A helical minibinder against antitermination protein Q

The binder covers a mostly helical face of antitermination protein Q from Enterobacterales, where a strip of methionines, glycines and other nonpolar residues runs between charged edges.

Target sequence: MRDIQLILERWGNWSKHRIESDVGYSAIAAGFEGLLPENSTGMSCSENDALIIDACVGRLKQKRPDEYALLSDHYIKDISKRALGRKLKLSEGMIRIKFQMAEGFIEGCLSMLDVRLEMEDIE

Starting binder, 63 residues: SEEKEKQKKEIEEAMKPLKEMYEEFAAEILAAPTENSPSQLKELREIYEKYSNLFRESYDKLN

In silico complex, binder last:
């Protein structure tokens, strides 16, 4: 079984670095202040892994955009699940369930693709 | 009891999207089967069981 939360944490860190690299000027000037990690210190993943995971997340975005928004808000923008509960007026339990649905979708999608991530080969 | 039956029905309704996810992915595997398809379907079933258990635990904490 995969550690889907670790996979998404590393995808989120890759996504933060990509936003920083893809912007031709300061992310602060572009209004991305909440997306600028102070040190970018979390563990990232390889470009190959990130592209695979991003494809799965993109499929989620197409089918369940509200679940995609939860993953993006949490893993890329570092918004806590508690803060998301307050924003959406949902209990902590309901937020947990919605994250389980979103994470289950990504884990199922990775399994359907029948791929092994490079991060999963690290001993 | 009535409360236990109501709770069971609520859990089943909350789990419906999970079941639909499993069915959709399984259908995609079966639409283009390979020699790995039996292993993929087994893994999808294990994922369904994993998230079914997590949903049950999370729902118990709501009460």
């Amino acid at each position: 079984m995969r550690d889907i939360q670790l996979i998404l944490e590393r995808w989120g860190n890759w996504s933060k670095h990509r936003i920083e690299s893809d912007v031709g000027y300061s992310a602060i000037a572009a209004g991305f202040e909440g997306l600028l990690p102070e040190n970018s210190t979390g563990m990232s993943c390889s470009e190959n892994d990130a592209l695979i995971i991003d494809a799965c997340v993109g499929r989620l975005k197409q089918k369940r955009p509200d679940e995609y928004a939860l993953l993006s808000d949490h893993y890329i923008k570092d918004i806590s699940k508690r803060a998301l509960g307050r924003k959406l007026k949902l209990s902590e339990g309901m937020i947990r369930i919605k994250f389980q649905m979103a994470e289950g979708f990504i884990e199922g999608c990775l399994s359907m693709l029948d791929v092994r991530l490079e991060m999963e080969d690290i001993e | 009891s009535e409360e236990k039956e109501k709770q069971k029905k609520e859990i089943e309704e909350a789990m419906k999207p999970l079941k639909e996810m499993y069915e959709e992915f399984a259908a995609e595997i079966l639409a283009a089967p390979t020699e790995n398809s039996p292993s993929q379907l087994k893994e999808l079933r294990e994922i369904y069981e994993k998230y079914s258990n997590l949903f049950r635990e999370s729902y118990d904490k709501l009460n």

The binder's first helix lays Leu18, Met21, Phe25 and Ile29 along the target's strip from Met101 to Met112, while its Glu24 and Glu28 reach a basic edge formed by target Arg59 and Lys63. The second helix runs alongside, making polar contacts with target Arg2, Gln100, Glu107, Ser111 and Asp114. All structures and effects on binding described here are computed predictions, not laboratory measurements.

1. In the Pro17→Asp/Asn36→Asp/Gln40→Leu variant, the predicted interaction is much weaker than for the starting design. Pro17 touched target Arg64 and Met101, Asn36 hydrogen-bonded to target Asp114, and Gln40 to the backbone of target Met112. The variant cannot be placed reliably, but leucine cannot make that backbone bond, and Asp36 may be repelled by Asp114.

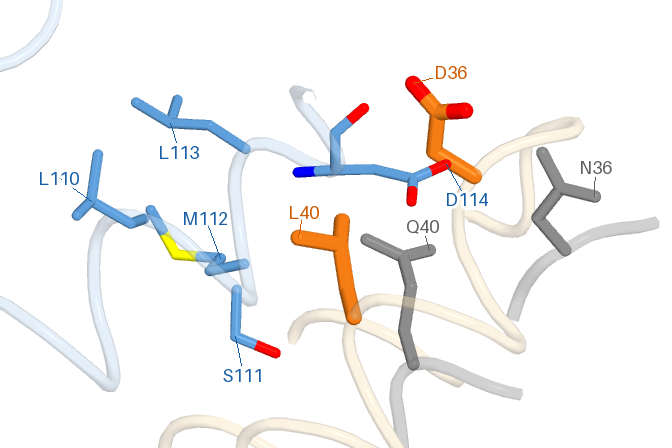
Gln40→Leu and Asn36→Asp, laid onto the earlier pose near target Met112 and Asp114, with old side chains gray, new ones orange and target residues blue. In every panel, a dashed line is a polar contact in that particular model; the discussion ignores those that don't recur across predictions.

2. Gln7→Glu/Leu18→Phe/Glu35→Pro is predicted to make the binder far superior to the starting design. Gln7 had no lasting contact, whereas Glu7 hydrogen-bonds to target Ser91 and rests against Met94. Phe18 keeps leucine's contact with target Met101 and also reaches Gly104, while loop position 35 stays off the interface. Wider coverage of the target helix may explain the gain, though no single mutation can be credited. This becomes the current lead.

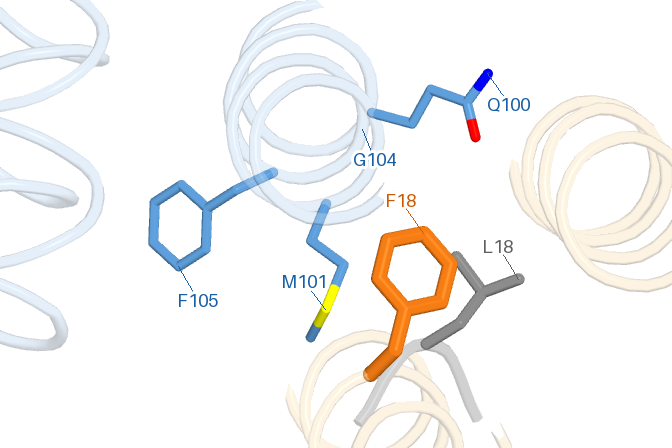
Leu18→Phe beside target Met101, Gly104 and Phe105.

3. Phe25→Ala/Glu28→Leu/Gln40→Phe is expected to leave the binder holding the target far less tightly than the current lead does. Phe25 lay against target Arg59, Phe105, Gly108, Cys109 and Met112, and Glu28 paired with Arg59. No dependable complex emerges, plausibly because the ring, the salt bridge and Gln40's hydrogen bond all go at once.

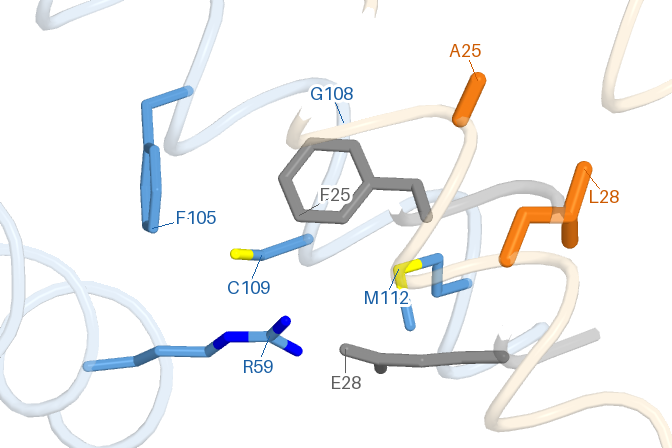
Phe25→Ala and Glu28→Leu, overlaid on the earlier pose near target Arg59, Phe105 and Met112.

4. With Glu7→Ile/Phe25→Leu/Gln40→Arg, computed binding comes out much weaker. Ile7 lets go of target Ser91 and Met94, and Leu25 keeps target Gly108, Cys109 and Met112 but loses Arg59 and Phe105. Arg40 retains glutamine's contacts, although nearby Asn36 loses its bond to target Asp114. Losses at both ends of the interface probably add up.

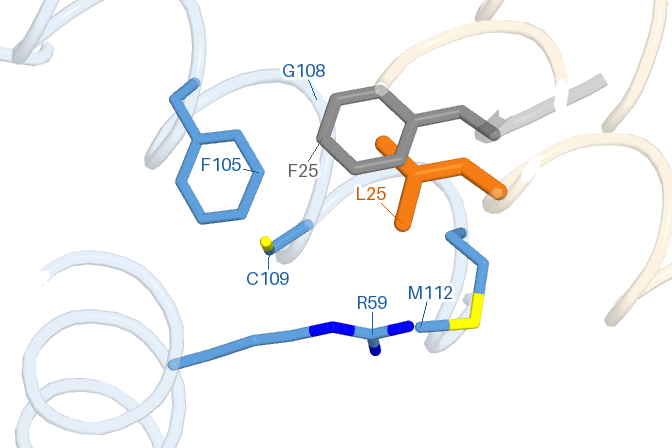
Phe25→Leu among target Arg59, Phe105, Cys109 and Met112.

5. Following Glu28→Trp/Gln40→Arg/Ile47→Tyr, the modelled complex is far less stable. Glu28 formed a salt bridge with target Arg59, and Ile47 leaned on target Glu107. The new arrangement is uncertain, but the charge pair is removed and the larger side chains may crowd the interface.

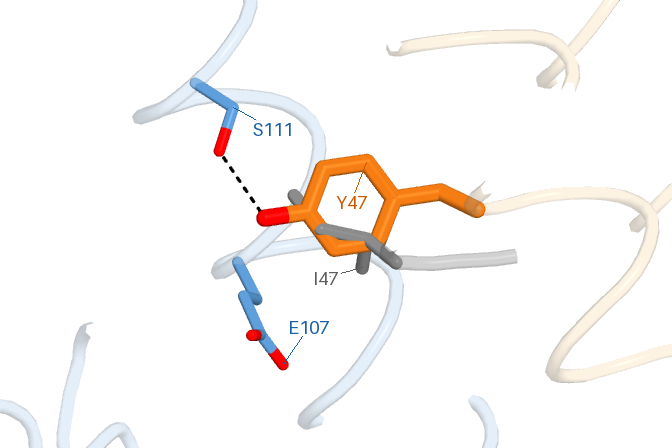
Ile47→Tyr beside target Glu107 and Ser111.

6. This trial tests Ile11→Met/Glu24→Ser/Glu43→Tyr, and predicted binding drops steeply. Ile11 only grazed target Met94 and Ile97, Glu24 paired with target Lys63, and Glu43 lay against target Ser111. With no trustworthy structure for the variant, these contacts do not explain so large a drop.

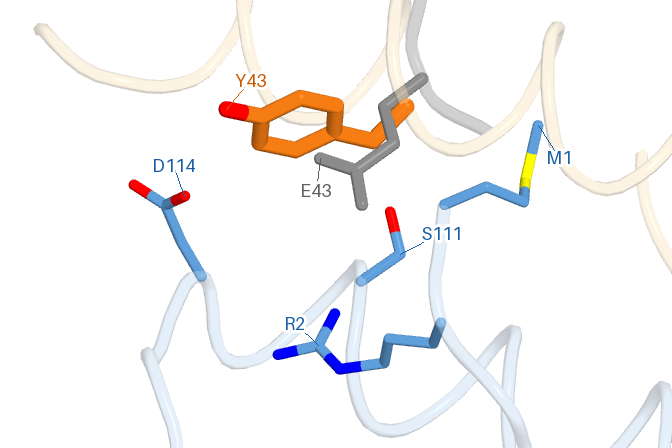
Glu43→Tyr near target Arg2, Ser111 and Asp114.

7. In the Ile29→Phe/Gln40→Phe/Lys50→Phe variant, the modelled interaction is greatly weakened. Ile29 and Gln40 both met target Met112, and Lys50 formed a salt bridge with target Glu107. The binder finds no clear placement, perhaps because phenylalanine adds bulk while replacing neither Gln40's hydrogen bond nor Lys50's charge.

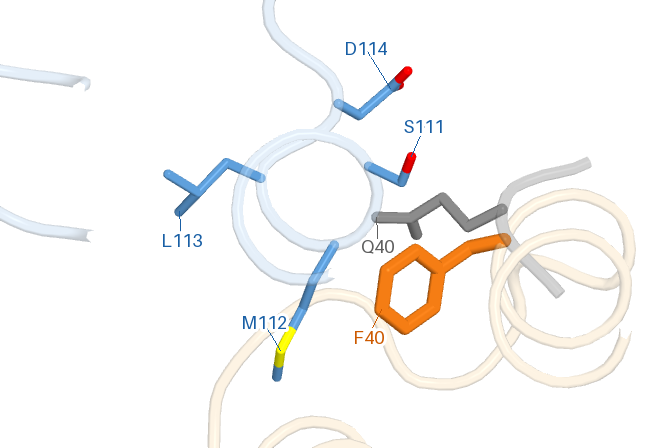
Gln40→Phe beside target Ser111, Met112 and Asp114.

8. Met21→Ile/Asn36→Lys/Leu54→His makes the binder, by prediction, far inferior to the current lead. Met21 lay against target Arg64 and Phe105, Asn36 bonded to target Asp114, and Leu54 covered target Gln100. The new contacts cannot be read reliably, though branched isoleucine may fit poorly where flexible methionine sat.

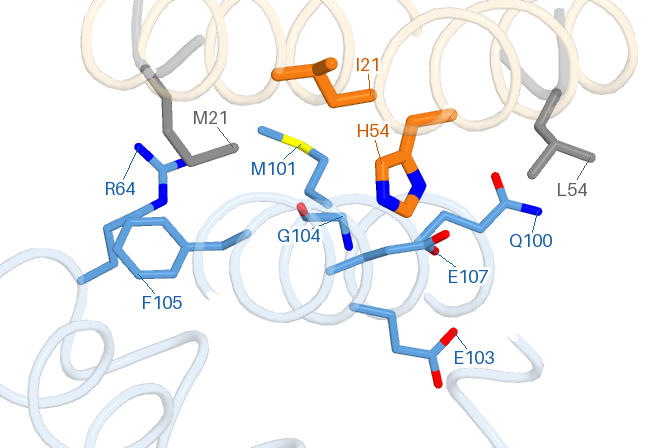
Met21→Ile and Leu54→His, superposed on the earlier pose near target Arg64, Gln100 and Phe105.

9. Phe18→Leu/Tyr22→Pro/Phe55→Val is expected to leave the binder much more loosely bound. Phe18 and Phe55 both touched target Met101, while Tyr22 covered target Gly104 and Gly108 and hydrogen-bonded to the Gly104 backbone. No convincing complex forms. The mutations strip aromatic surface from the centre, and proline probably distorts the first helix too.

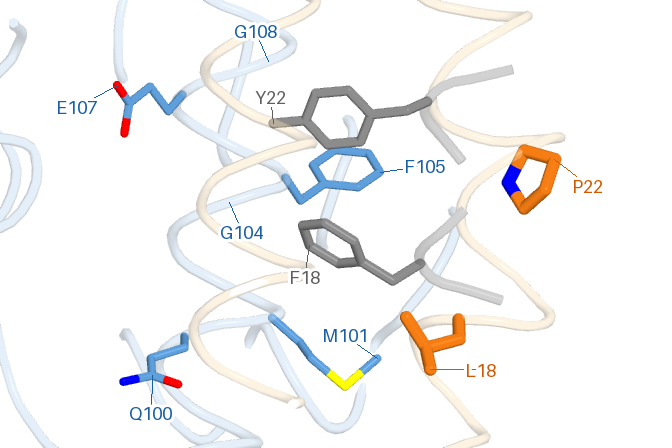
Tyr22→Pro and Phe18→Leu, laid onto the earlier pose near target Met101, Gly104 and Gly108.

10. With Phe25→Tyr/Ser37→Ala, predicted binding comes out stronger than for the current lead. Tyr25 stays against target Arg59, Gly108, Cys109 and Met112, and trades packing against Phe105 for a hydrogen bond to its backbone. Position 37 has no regular target contact either way, though alanine may steady the second helix. Binder Glu10 also gains a salt bridge to target Lys98. Both mutations are carried forward.

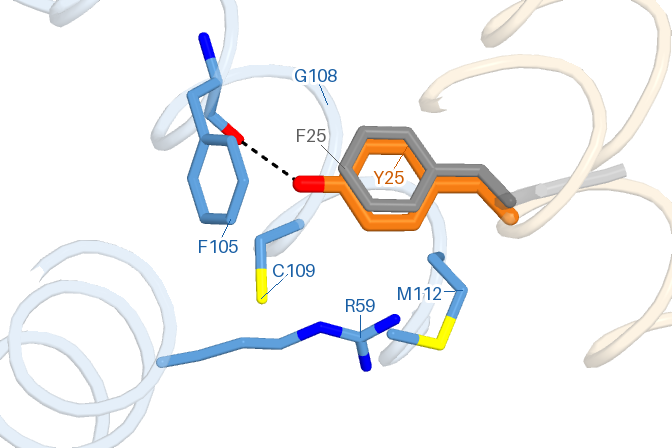
Phe25→Tyr among target Arg59, Phe105, Gly108 and Met112.

11. Following Ala14→Tyr/Glu43→His, the computed complex is less stable. Ala14 touched only target Met101, and tyrosine adds Ile97 and a hydrogen bond to Lys98. His43, however, gives up glutamate's hydrogen bond to target Ser111 and merely brushes it. More contact evidently need not help, and the cause of the decline is unclear.

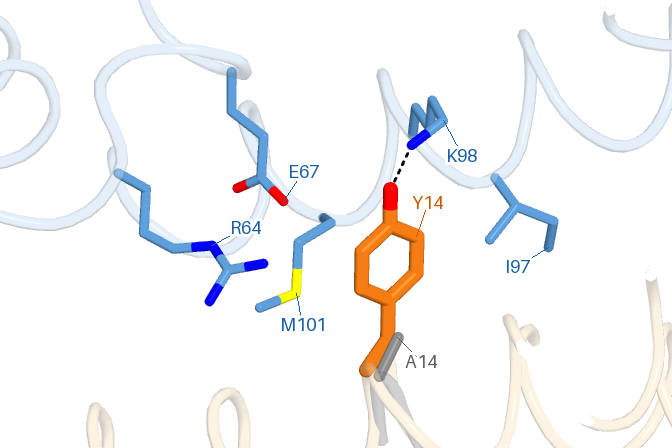
Ala14→Tyr beside target Ile97, Lys98 and Met101.

12. On introducing Ile29→Phe/Gln40→Tyr/Leu44→His, modelled binding falls sharply. Ile29 touched target Met112, Gln40 bonded to the backbone of target Ser111 and Met112, and Leu44 sat over target Gly108. The variant's position is unresolved, but these rings may be too bulky where the helices approach so closely.

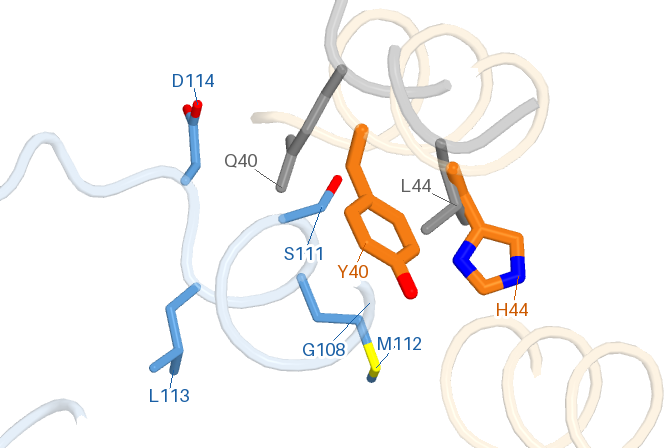
Gln40→Tyr and Leu44→His near target Gly108, Ser111 and Met112.

13. In the Pro17→Asp/Tyr25→Phe/Ala32→Asn variant, the predicted interaction is strengthened. Pro17 hardly reached target Arg64, whereas Asp17 forms a salt bridge with it and touches Met101, despite the like charge of target Glu67 nearby. Phe25 swaps the backbone bond for packing against target Phe105 again, and loop position 32 stays clear. The new charge pair and the removal of a helical proline are plausible contributors, though neither is isolated. This is now the current lead.

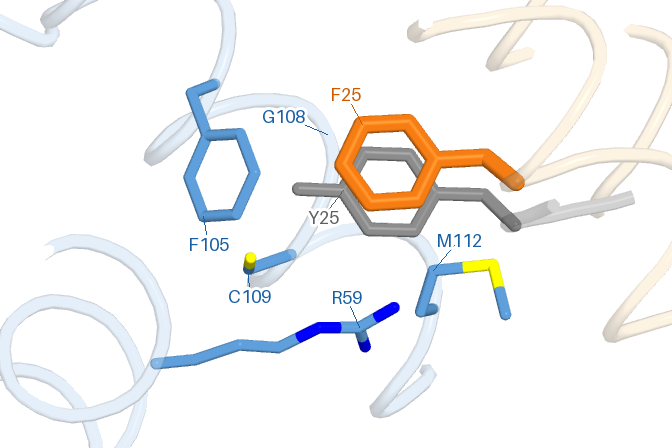
Tyr25→Phe among target Phe105, Gly108, Cys109 and Met112.

14. Asp17→Met/Glu28→Gln/Ile29→Met is predicted to put the binder on par with the current lead. The salt bridges to target Arg64 and Arg59 disappear, while Met29 keeps isoleucine's contact with target Met112. Relief of repulsion from target Glu67 and new packing elsewhere, including binder Ala14 against target Met101, may compensate. The mutations are not kept.

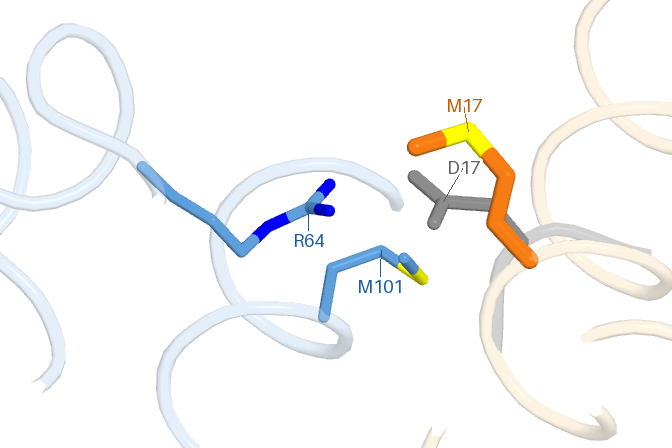
Asp17→Met beside target Arg64 and Met101.

15. Glu10→Leu/Glu24→Asp/Glu43→Gln is expected to leave the binder just as tightly bound. Leu10 touches target Met94 as glutamate did, and the shorter Asp24 loses target Lys63. Gln43 gives up the salt bridge to target Arg2 but keeps Ser111 and adds a hydrogen bond to Asp114. These edge salt bridges appear replaceable, and the current lead stands.

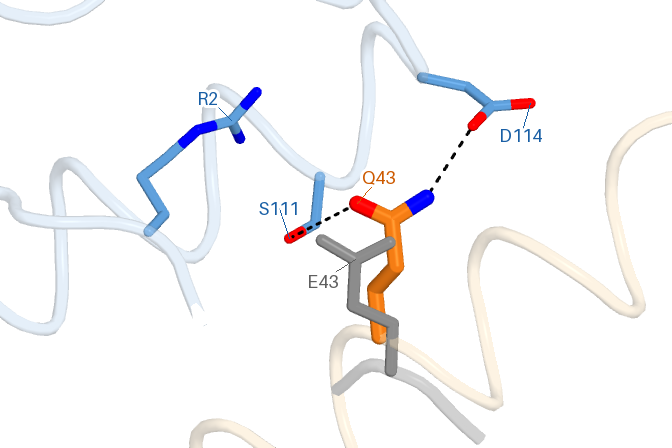
Glu43→Gln near target Arg2, Ser111 and Asp114.

16. With Phe18→Tyr/Phe25→His/Gln40→Glu, computed binding comes out far weaker. Tyr18 keeps phenylalanine's contacts, but His25 loses target Phe105 and Cys109. Glu40 loses the bond to the target's Met112 backbone and sits near acidic Asp114, while binder Asp17 parts from target Arg64. A smaller, polar ring at position 25 probably suits this nonpolar patch poorly.

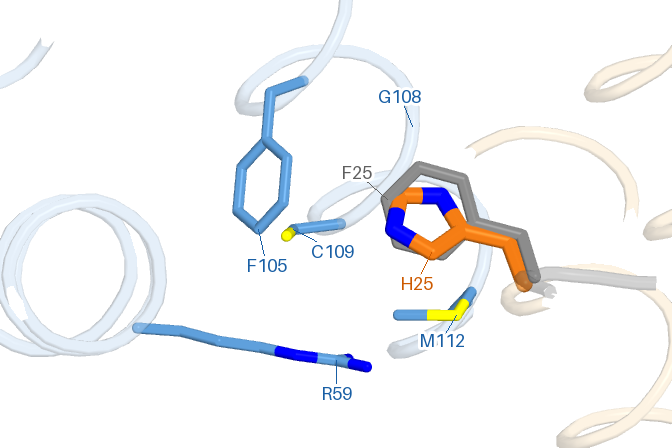
Phe25→His among target Phe105, Gly108, Cys109 and Met112.

17. Following Phe18→Leu/Gln40→Glu/Glu57→Lys, the modelled complex is about equally stable. Leu18 holds target Met101 but not Gly104, Glu40 again forfeits the backbone bond and faces target Asp114, and position 57 stays off the interface. This suggests that Glu40 alone does not account for trial 16, and that Phe18 is dispensable here. The current lead is retained.

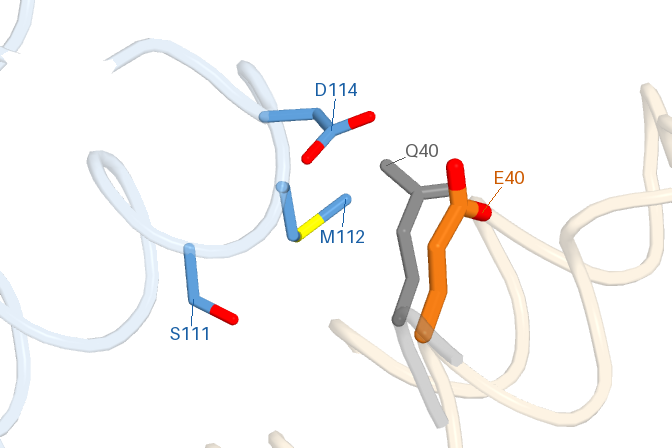
Gln40→Glu beside target Ser111, Met112 and Asp114.

18. This trial tests Met21→Gly/Tyr22→Ser/Leu44→Asp, and predicted binding drops heavily. Met21 covered target Arg64 and Phe105, Tyr22 bonded to the backbone of target Gly104 and Gly108, and Leu44 skimmed target Gly108, Ser111 and Met112. No reliable arrangement results, plausibly because central packing is hollowed out and a charge is placed beside nonpolar surface.

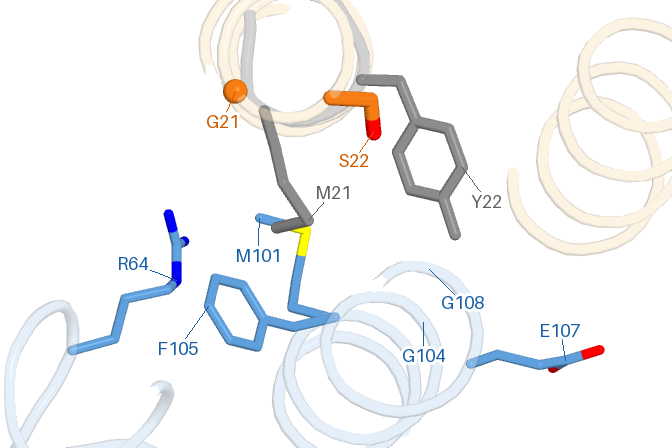
Tyr22→Ser and Met21→Gly, overlaid on the earlier pose near target Arg64, Gly104, Phe105 and Gly108.

19. In the Tyr22→Phe/Phe25→Tyr/Asn36→Asp variant, the computed interaction is greatly weakened. Its geometry is uncertain, but Phe22 lacks the hydroxyl that reached the target backbone, and Asp36 would put an acid where asparagine bonded to target Asp114. Since Tyr25 was accommodated in trial 10, the other two mutations are the likelier causes.

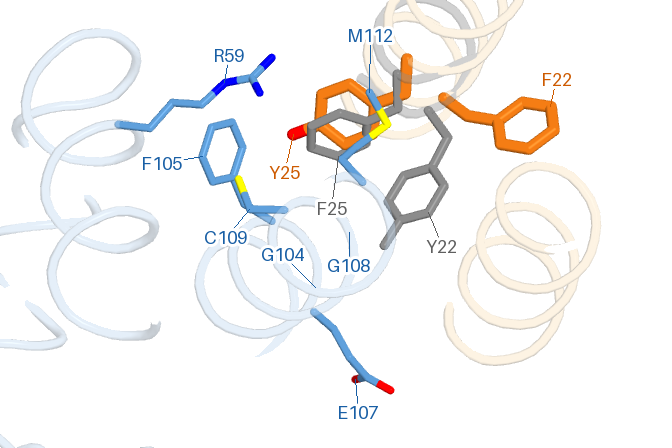
Phe25→Tyr and Tyr22→Phe, superposed on the earlier pose near target Gly104, Phe105, Gly108 and Met112.

The best design overall comes from trial 13 and is predicted to bind far better than the start, with a confidently modelled interface. It carries Gln7→Glu/Pro17→Asp/Leu18→Phe/Ala32→Asn/Glu35→Pro/Ser37→Ala.

Final binder: SEEKEKEKKEIEEAMKDFKEMYEEFAAEILANPTPNAPSQLKELREIYEKYSNLFRESYDKLN

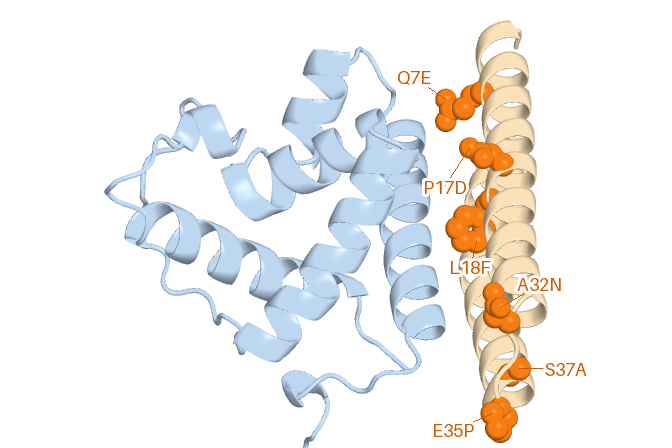
The final complex, with the target pale blue, the binder pale orange and side chains that differ from the start as orange spheres.

The predictions favor a binder that covers the target's strip from Met101 to Met112, where Gly104 and Gly108 leave the backbone exposed, with large, mostly nonpolar side chains. On the binder, that means phenylalanine or tyrosine at 25, tyrosine at 22 to hydrogen-bond to that backbone, methionine at 21, phenylalanine or leucine at 18, and isoleucine or methionine at 29. At the ends, they favor binder Glu7 against target Ser91 and Met94, and binder Asn36 and Gln40 near target Asp114, although glutamate can be tolerated at 40. The salt bridges from binder positions 17, 24, 28 and 43 look negotiable.

They disfavor small or non-aromatic residues and histidine at 25, loss of tyrosine at 22, charged residues at 36, bulky or hydrophobic replacements at 40, and polar ones at 44. Because the mutations always came in groups, each of these preferences remains an inference.